Our target is a DUF1440 domain-containing protein from Actinomycetes.

Its sequence, possibly a single domain: MPVRLDARTVAREIALGYLTGTAGTAAMTTTTALEKRLRSTQDLPVDYDATDHVVDAASTVLGYRPRSEAGARALFLLTHWGYGSAMAIAHRLLVRRLGRPGAAGAFFAGVQTMAFVLFPVAGDTPPPSRWRRDVLASSVAQHLVYAVAVAEVDRRLTQTGRR

The starting antibody Fv, with heavy chain (HC) and light chain (LC) each numbered sequentially: VH: QVQLQQPGTELVKPGASVKLSCKASGYYFTRSYLHWVKQRPGQGLEWIGHINPKSGYTNYNEKFKRMATLTVDKSSSTAYMQLSSLTSEDSAVYYCARNESPYQPNLAYWGQGTSVTVSS VL: EIQMTQTTSSLSASLGDRVTISCRASQDIYNFLNWYQQKPDGTVKLLIYYASELQSGVPSRFSGSGSGTDYSLTISNLEQEDIATYFCQQDYDYVTTFGGGTKLEIK

Predicted starting complex, target first:
């Protein structure tokens, strides 16, 4: 925090990041659900279900793999909402360095790059060059929705005194 | 060790139905799609359809849509294919097969097949 | 649906030969092409996936090549155990399809 080290200011930054990231995660989750409803089939043989590759990546990082479907779902929910909420703190730091348009772009690029690297390395997916084009498009669209929602909710929550 | 266990033979009368089983072991049952493939004597392989065990949703080859119904029982890690209104053209070996991984649709693991004979 | 064509239905070769089996798709399938071996007893085994990737446990004398609509399976140094029927399959489309098969026999 280059401007202030006040404990109240740090707590506010964390709370705003968490709230903003939760909103972004909710927007992405809703978009994914709507996308699946609009397809000609609801599930596909190679559909990149966020549950599967998120659980795989989290299991690799933790060194522990759930042995039941209930355990896997719990790990997914904790990772999806926890990670999605926490990443918006990074967006707030980027706003301080780059301003809002630059931060939104850098945040999207960062989140998408992590998906392209983390899932093959830790989540046992093929490299992105071998993803089906509809899976690749869905990944880009979902992370774009997430990044835009984070940026817009952050802007609305931190703007004061507009006239 | 991934295994897909299928019964060896089924005898069925014309017009009747049969429910074929495929018992999976050695992996999380809900992580991979289960596929069904038909092969008539001396003929090639025909894809019938697949089921996602997590959601229960299915996709079918249009040729088989009216006669085949795919289901799963998650508690027993078993996939089922019900074939209805059988004729002699339905006498075939029916394989179940599994994707390599959720992200690779290649059929890396195959059952031994169930030979279905339709005769009076 | 995407049609897969193996124009050679039957092929004879000698032990130690190099054999090439061809497969053509009715449209671009972007290397989503697999090769399967079916032994005379009915056992089916994946050999090659994503056009050229060798499946674990498959001898290195098997290789796959091609792109777009034209793909090939090559068996170098043919062995007796390679008596089988070979099928290509596209898994690009949601409705996957197999080629008609090429039966390989030893002279």
């Amino acid at each position: 925090m280059p401007v202030r080290l006040d404990a109240r200011t740090v707590a506010r930054e964390i709370a705003l990041g968490y709230l903003t990231g939760t909103a972004g995660t909710a927007a992405m989750t809703t978009t994914t659900a709507l996308e699946k409803r609009l397809r000609s089939t609801q599930d596909l043989p190679v559909d990149y279900d966020a549950t599967d590759h998120v659980v795989d990546a989290a299991s690799t990082v933790l060194g522990y793999r759930p042995r039941s479907e209930a355990g896997a779902r719990a790990l997914f929910l904790l990772t999806h909402w926890g990670y999605g909420s926490a990443m918006a703190i990074a967006h707030r730091l980027l706003v301080r360095r780059l301003g809002r348009p630059g931060a939104a772009g850098a945040f999207f690029a960062g989140v998408q790059t992590m998906a392209f690297v983390l899932f093959p390395v830790a989540g046992d997916t093929p490299p992105p060059s071998r993803w089906r084009r509809d899976v690749l498009a869905s990944s880009v669209a979902q992370h774009l929705v997430y990044a835009v929602a984070v940026a817009e909710v952050d802007r609305r929550l931190t703007q004061t005194g507009r006239r | 060790q991934v295994q897909l266990q299928q019964p060896g033979t089924e005898l069925v009368k014309p017009g009747a139905s049969v429910k074929l089983s495929c018992k999976a072991s050695g992996y999380y049952f809900t992580r991979s799609y289960l596929h069904w493939v038909k092969q008539r004597p001396g003929q090639g392989l025909e894809w019938i359809g697949h089921i996602n065990p997590k959601s229960g949703y299915t996709n079918y080859n249009e040729k088989f849509k009216r006669m085949a119904t795919l289901t799963v029982d998650k508690s027993s890690s078993t996939a089922y294919m019900q074939l209805s209104s059988l004729t002699s053209e339905d006498s075939a070996v029916y394989y179940c097969a599994r994707n390599e991984s959720p992200y690779q649709p290649n059929l890396a693991y195959w059952g031994q097949g169930t030979s279905v004979t339709v005769s009076s | 649906e995407i049609q897969m064509t193996q124009t050679t239905s039957s092929l004879s070769a000698s032990l130690g030969d190099r054999v090439t089996i061809s497969c053509r798709a009715s449209q671009d399938i972007y290397n989503f092409l697999n090769w399967y071996q079916q032994k005379p007893d009915g056992t089916v085994k994946l050999l090659i996936y994503y056009a050229s990737e060798l499946q674990s446990g498959v001898p290195s004398r098997f290789s796959g090549s091609g792109s777009g609509t034209d793909y090939s399976l090559t068996i170098s140094n043919l062995e007796q155990e390679d008596i089988a029927t070979y099928f290509c399959q596209q898994d690009y489309d949601y409705v996957t399809t197999f080629g008609g098969g090429t039966k390989l026999e030893i002279k």

The structures and binding effects here, however plausible, are computed rather than measured.

We begin by modeling HC T30S and R31S in CDR-H1, HC S55P in CDR-H2 and LC E53N in CDR-L2, which together appear to impair binding severely. Originally, HC T30 grazes the target's E69, HC S55 hydrogen-bonds to its D43, and HC R31 and LC E53 form salt bridges with its D56 and R130. The mutant has no reliable pose, plausibly because the replacements offer neither those charges nor the HC S55 hydroxyl.

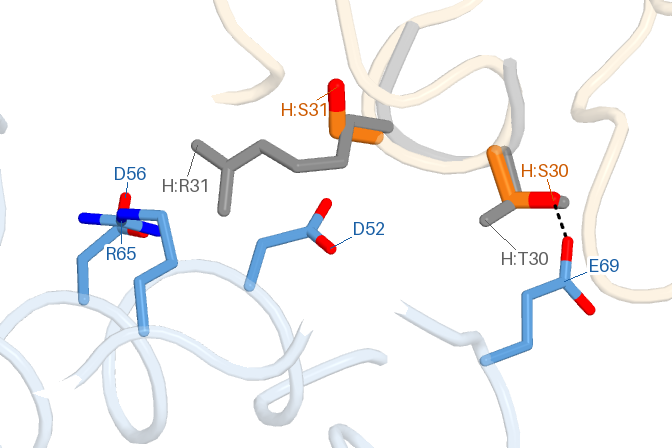
HC R31S and T30S near the target's D52, D56, R65 and E69, with old side chains gray, new ones orange and target residues blue. In every panel, a dashed line is a polar contact in that particular model; some don't hold up in repeat predictions, and the text doesn't count them.

LC F32V in CDR-L1 with LC Y94F in CDR-L3 yields a binder predicted to grip far less firmly than the starting design. LC F32 lies against the target's R132, and LC Y94 against its L44 and P45. The mutant cannot be placed with confidence. Valine may be too short to replace a ring beside arginine, though the lost tyrosine hydroxyl could also matter.

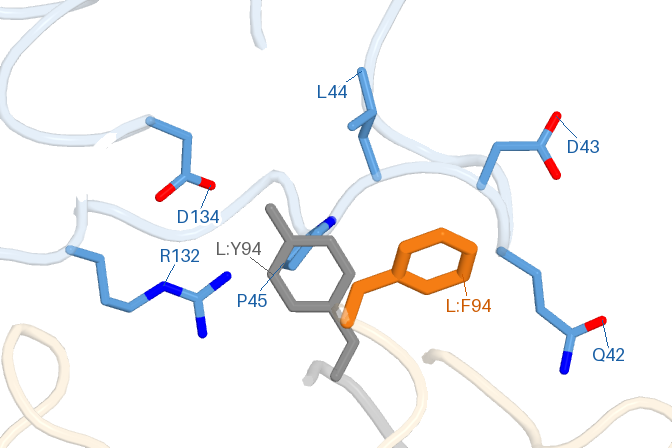
LC Y94F near the target's L44, P45 and R132.

The model suggests that HC Y28E and R31N in CDR-H1, HC K54H in CDR-H2 and LC Y50Q in CDR-L2 leave affinity much lower. HC Y28 only brushes the target's R67, while LC Y50 rests on its R130. HC R31 and K54 pair with the target's acidic D56, D49 and D52. No dependable pose emerges, and stripping positive charge opposite those aspartates is a likely contributor.

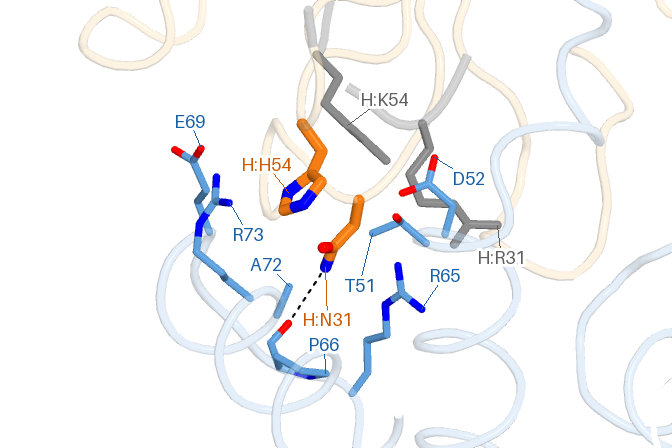
HC K54H and R31N near the target's T51, D52, R65 and E69.

Introduced together, HC N59D in CDR-H2 and LC F32V give a predicted affinity that is badly compromised. HC N59 hydrogen-bonds to the backbone of the target's D43, so aspartate would bring one acid close to another. LC F32 again gives up its ring, and again the pose is uncertain. That makes the shared swap a suspect, but it is never tested alone.

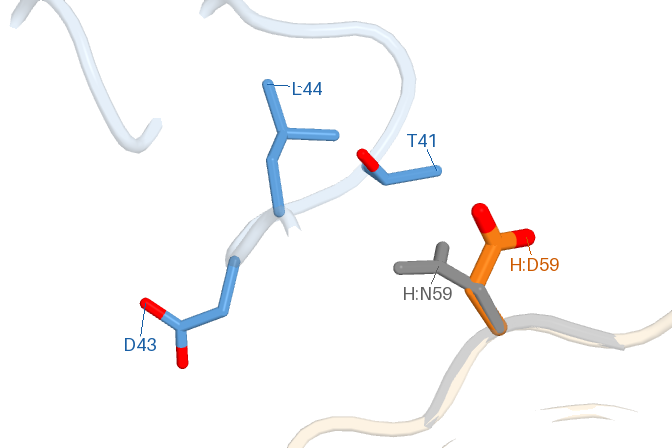
HC N59D, laid onto the earlier pose, near the target's T41, D43 and L44.

Next we model HC K54R in CDR-H2, HC P102I and Y103F in CDR-H3, and LC E53D, and they appear to enhance binding greatly. HC R54 keeps the salt bridges to the target's D49 and D52 and adds packing against its D49 and T51. HC I102 lies on the target's Y48 and D49, where proline lay on D52. HC F103 gives up tyrosine's hydrogen bond to the target's H53 backbone and its contact with D124, but gains A50, W131 and V135, a largely nonpolar setting that should suit phenylalanine. LC D53 still pairs with the target's R130.

The pose also shifts, bringing HC Y33 and N52 into hydrogen bonds with the target's D47. No single swap can claim the gain, and we carry all four forward.

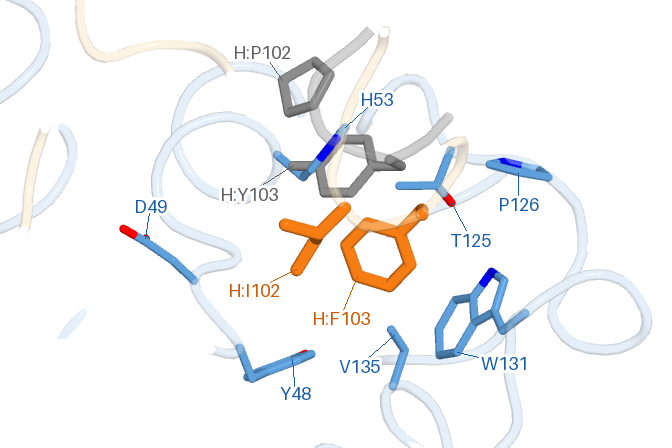
HC Y103F and P102I among the target's Y48, D49, H53, P126, W131 and V135.

HC I102P with LC Y92F in CDR-L3 yields a binder expected to hold much less firmly than the best design so far. Proline loses isoleucine's packing on the target's Y48 and D49, and the HC Y33 and N52 bonds to its D47 disappear. LC Y92 hydrogen-bonds to and rests on the target's R133, whereas phenylalanine merely skims R132. Perhaps HC I102 helps hold the new pose, though the swaps are confounded.

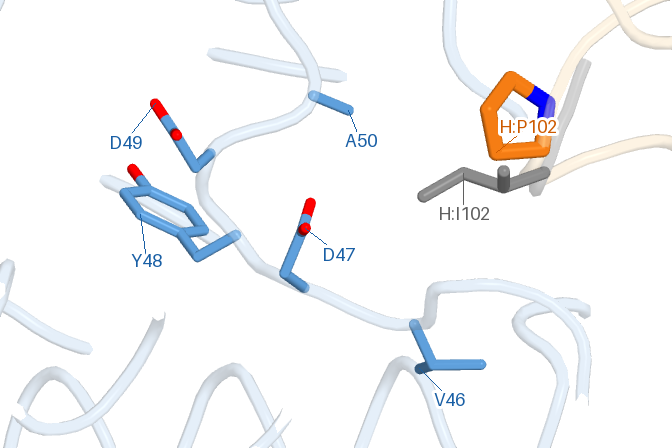
HC I102P beside the target's D47, Y48 and D49.

According to the model, HC R31A, Y57T, N59W and I102D, spread across the heavy-chain CDRs, leave affinity far lower. Alanine forfeits the salt bridge to the target's D56, and threonine loses tyrosine's packing on its K36, T41 and D47. HC D102 trades nonpolar packing for a probably repulsive position near the target's D52. HC W59 does gain packing on the target's P45 and D47, apparently without making up the difference.

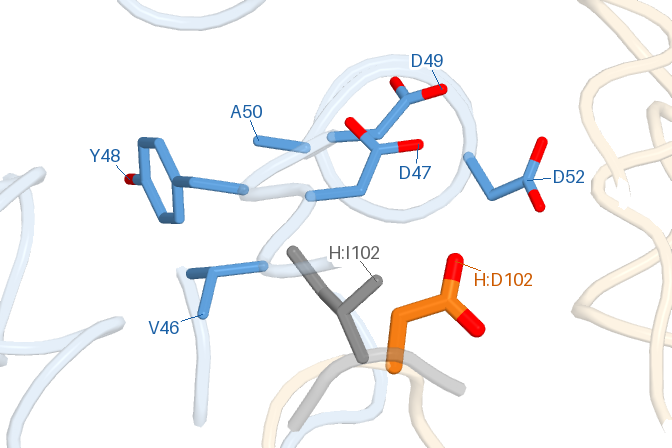
HC I102D near the target's Y48, D49 and D52.

With HC T58S in CDR-H2 and LC Y50V, D53Q and Y94R, one in CDR-L3 and its two predecessors in CDR-L2, computed affinity is heavily compromised. HC T58 hardly contacts the target, but LC Y50 and D53 hold its R130 with a ring and a charge, and LC Y94 covers its P45. The mutant finds no convincing pose. Removing both partners of that arginine is one plausible cause.

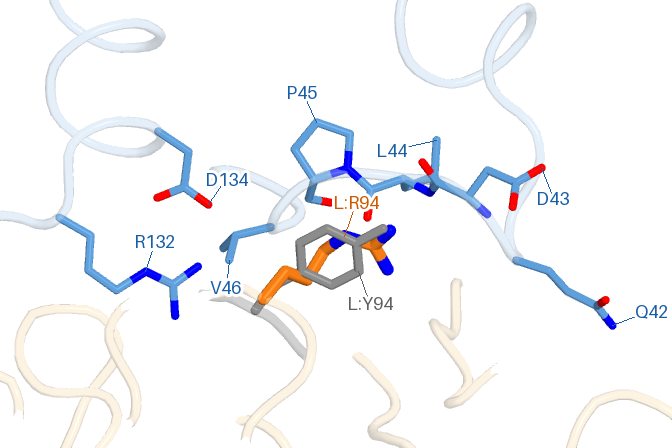
LC Y94R, laid onto the earlier pose, near the target's L44, P45 and V46.

Now we model HC I102W with LC D53G, and binding appears sharply impaired. Tryptophan may be too bulky where isoleucine fits against the target's Y48 and D49, and glycine cannot form a salt bridge with its R130. Without a trustworthy pose, both explanations remain inferences.

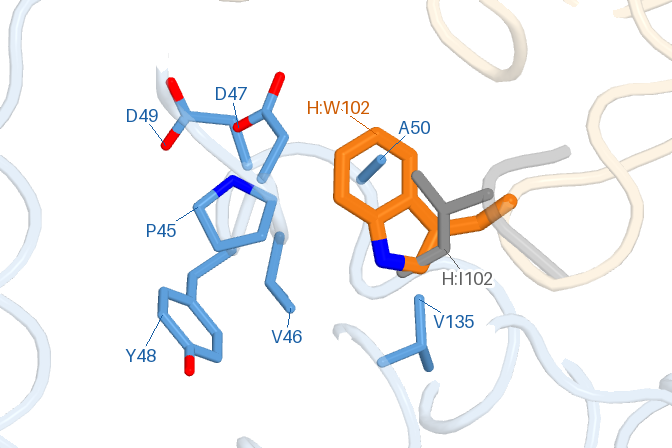
HC I102W near the target's Y48, D49 and V135.

HC Q104N in CDR-H3 with LC Y92E yields a binder predicted to grip more firmly than the best design so far. The shorter amide still packs against the target's P126. Glutamate loses tyrosine's hydrogen bond and packing with the target's R133, and only brushes R132 and R133. These contacts don't explain the gain, although negative charge near arginines may help at a distance. We keep both swaps.

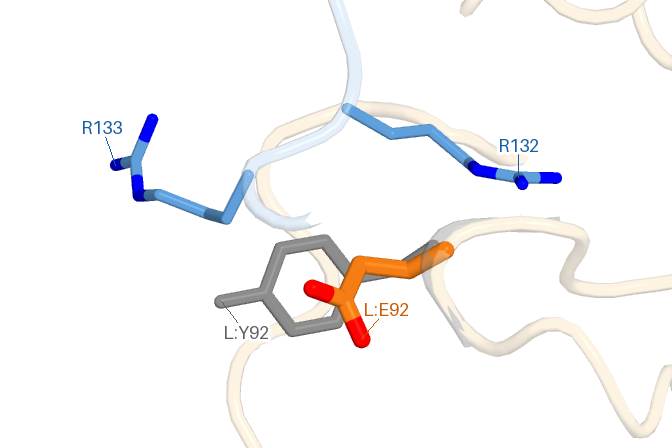
LC Y92E beside the target's R132 and R133.

The model puts affinity much lower with HC Y28G, HC S101Y and F103L in CDR-H3, and LC Y50W. Glycine abandons tyrosine's hydrogen bonds to the target's R67 and S68 backbone. HC Y101 reaches the target's D124 but loses serine's hydrogen bond to H53. HC L103 retains some packing, yet misses the target's Y48, A50, F119 and W131, suggesting that leucine underfills this pocket. LC W50 still lies on the target's R130, while HC R54 loses its salt bridge to D49.

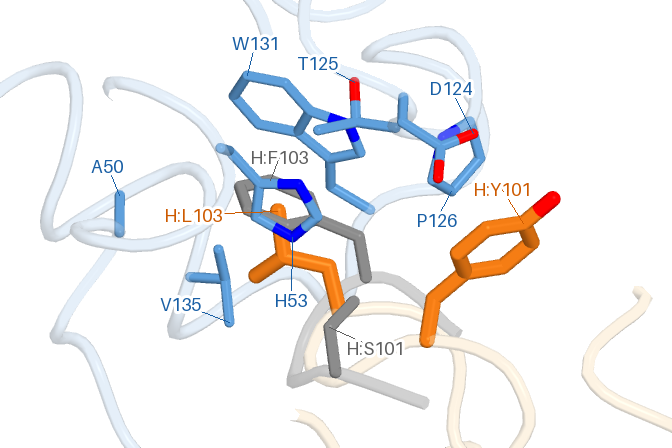
HC F103L and S101Y among the target's H53, D124, P126 and W131.

Introducing HC E100R in CDR-H3 and LC T96Y in CDR-L3 greatly compromises predicted affinity. Neither original residue contacts the target steadily. Afterward, HC R100 just grazes the target's D124, and LC Y96 still makes no lasting contact. Yet the pose shifts, and HC Y33 and N52 lose hydrogen bonds to the target's D47 backbone and D49. The larger side chains may disturb how the loops support each other.

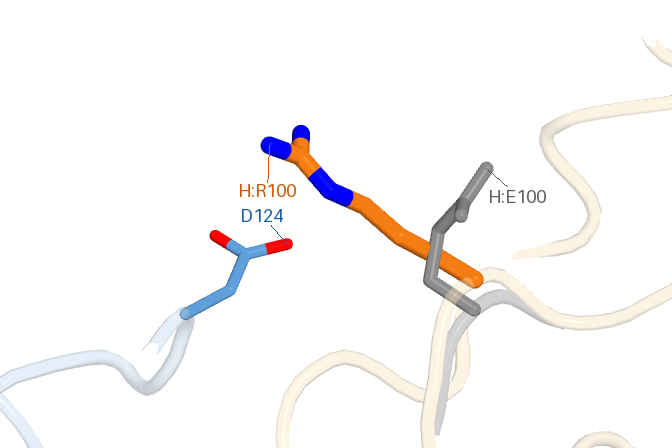
HC E100R near the target's D124.

Here we model HC R31L, HC N52D in CDR-H2, and LC Y50N and D53E, which appear to weaken binding drastically. Leucine cannot pair with the target's D56, and aspartate would face its D47 and D49, the very acids that HC N52 hydrogen-bonds to. The target's R130 also loses its aromatic partner. No firm pose is found. LC E53 is a less likely culprit, since it forms that residue's salt bridge in the starting design.

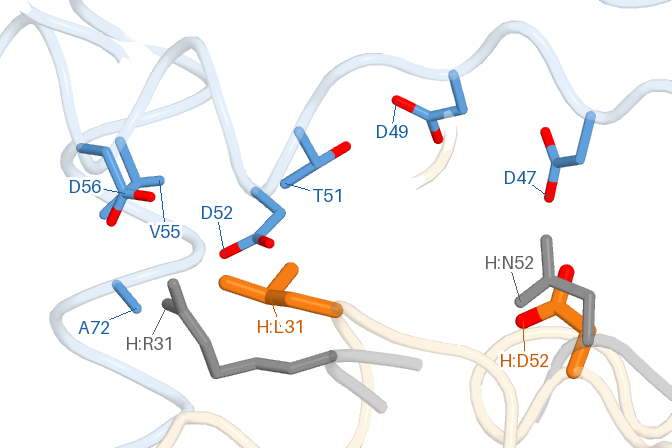
HC R31L and N52D near the target's D47, D49, D52 and D56.

HC R54D, Y57R and F103I with LC Y50I yield a binder expected to grip far less firmly than the best design so far. HC D54 would put negative charge against the target's D49 and D52. HC R57 would put positive charge near its K36, where tyrosine packs and bonds to the backbone. The isoleucines remove rings from the target's nonpolar pocket and from beside its R130. With the pose unresolved, we cannot apportion the loss.

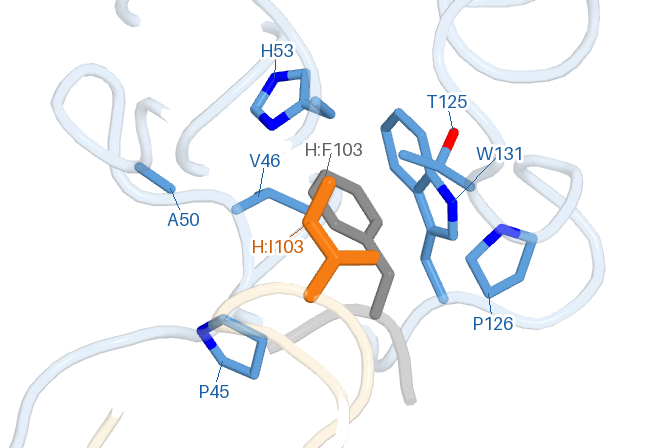
HC F103I near the target's A50, H53, P126 and W131.

The best design overall carries HC K54R, P102I, Y103F and Q104N with LC E53D and Y92E. Its interface is confidently modeled, and it is predicted to bind far better than the start.

Its sequence: VH: QVQLQQPGTELVKPGASVKLSCKASGYYFTRSYLHWVKQRPGQGLEWIGHINPRSGYTNYNEKFKRMATLTVDKSSSTAYMQLSSLTSEDSAVYYCARNESIFNPNLAYWGQGTSVTVSS VL: EIQMTQTTSSLSASLGDRVTISCRASQDIYNFLNWYQQKPDGTVKLLIYYASDLQSGVPSRFSGSGSGTDYSLTISNLEQEDIATYFCQQDEDYVTTFGGGTKLEIK

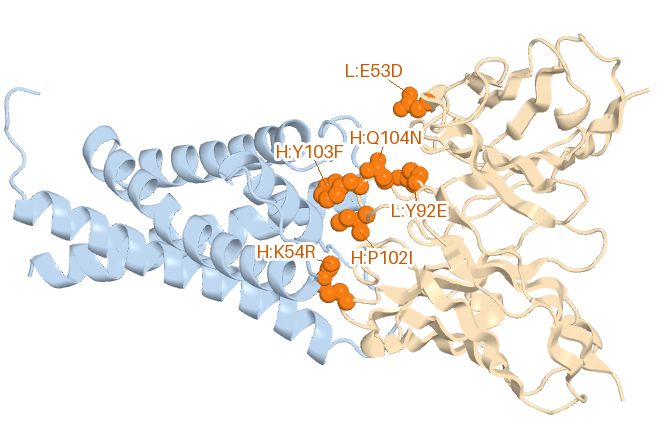
The final complex, with the target pale blue, the binder pale orange and changed side chains as orange spheres.

So what does this target want? Since swaps always come in groups, these are the patterns the predictions favor.

At the center, they favor HC F103 in the pocket lined by the target's Y48, A50, H53, F119, T125, P126, W131 and V135. Beside it belong a medium-sized hydrophobic residue, HC I102, and a small hydrogen-bonding one, HC S101.

Opposite the target's D49, D52 and D56, they favor positive charge from HC R54 and R31. Neutral hydrogen-bond donors, HC Y33, N52 and S55, gather around the target's D47, with HC Y28 and Y57 reaching backbone farther out.

On the light chain, they favor LC F32, Y50 and D53, aromatic rings and an acid, against the target's R130 to R132, along with LC Y94 on its P45. LC E92 is compatible with the neighboring arginines.

The predictions argue against acids at HC 52, 54 or 102, against proline or tryptophan at HC 102, and against trading the interface rings for aliphatic side chains. They also warn against enlarging residues such as HC E100 and LC T96, which may shape the site without steadily touching the target.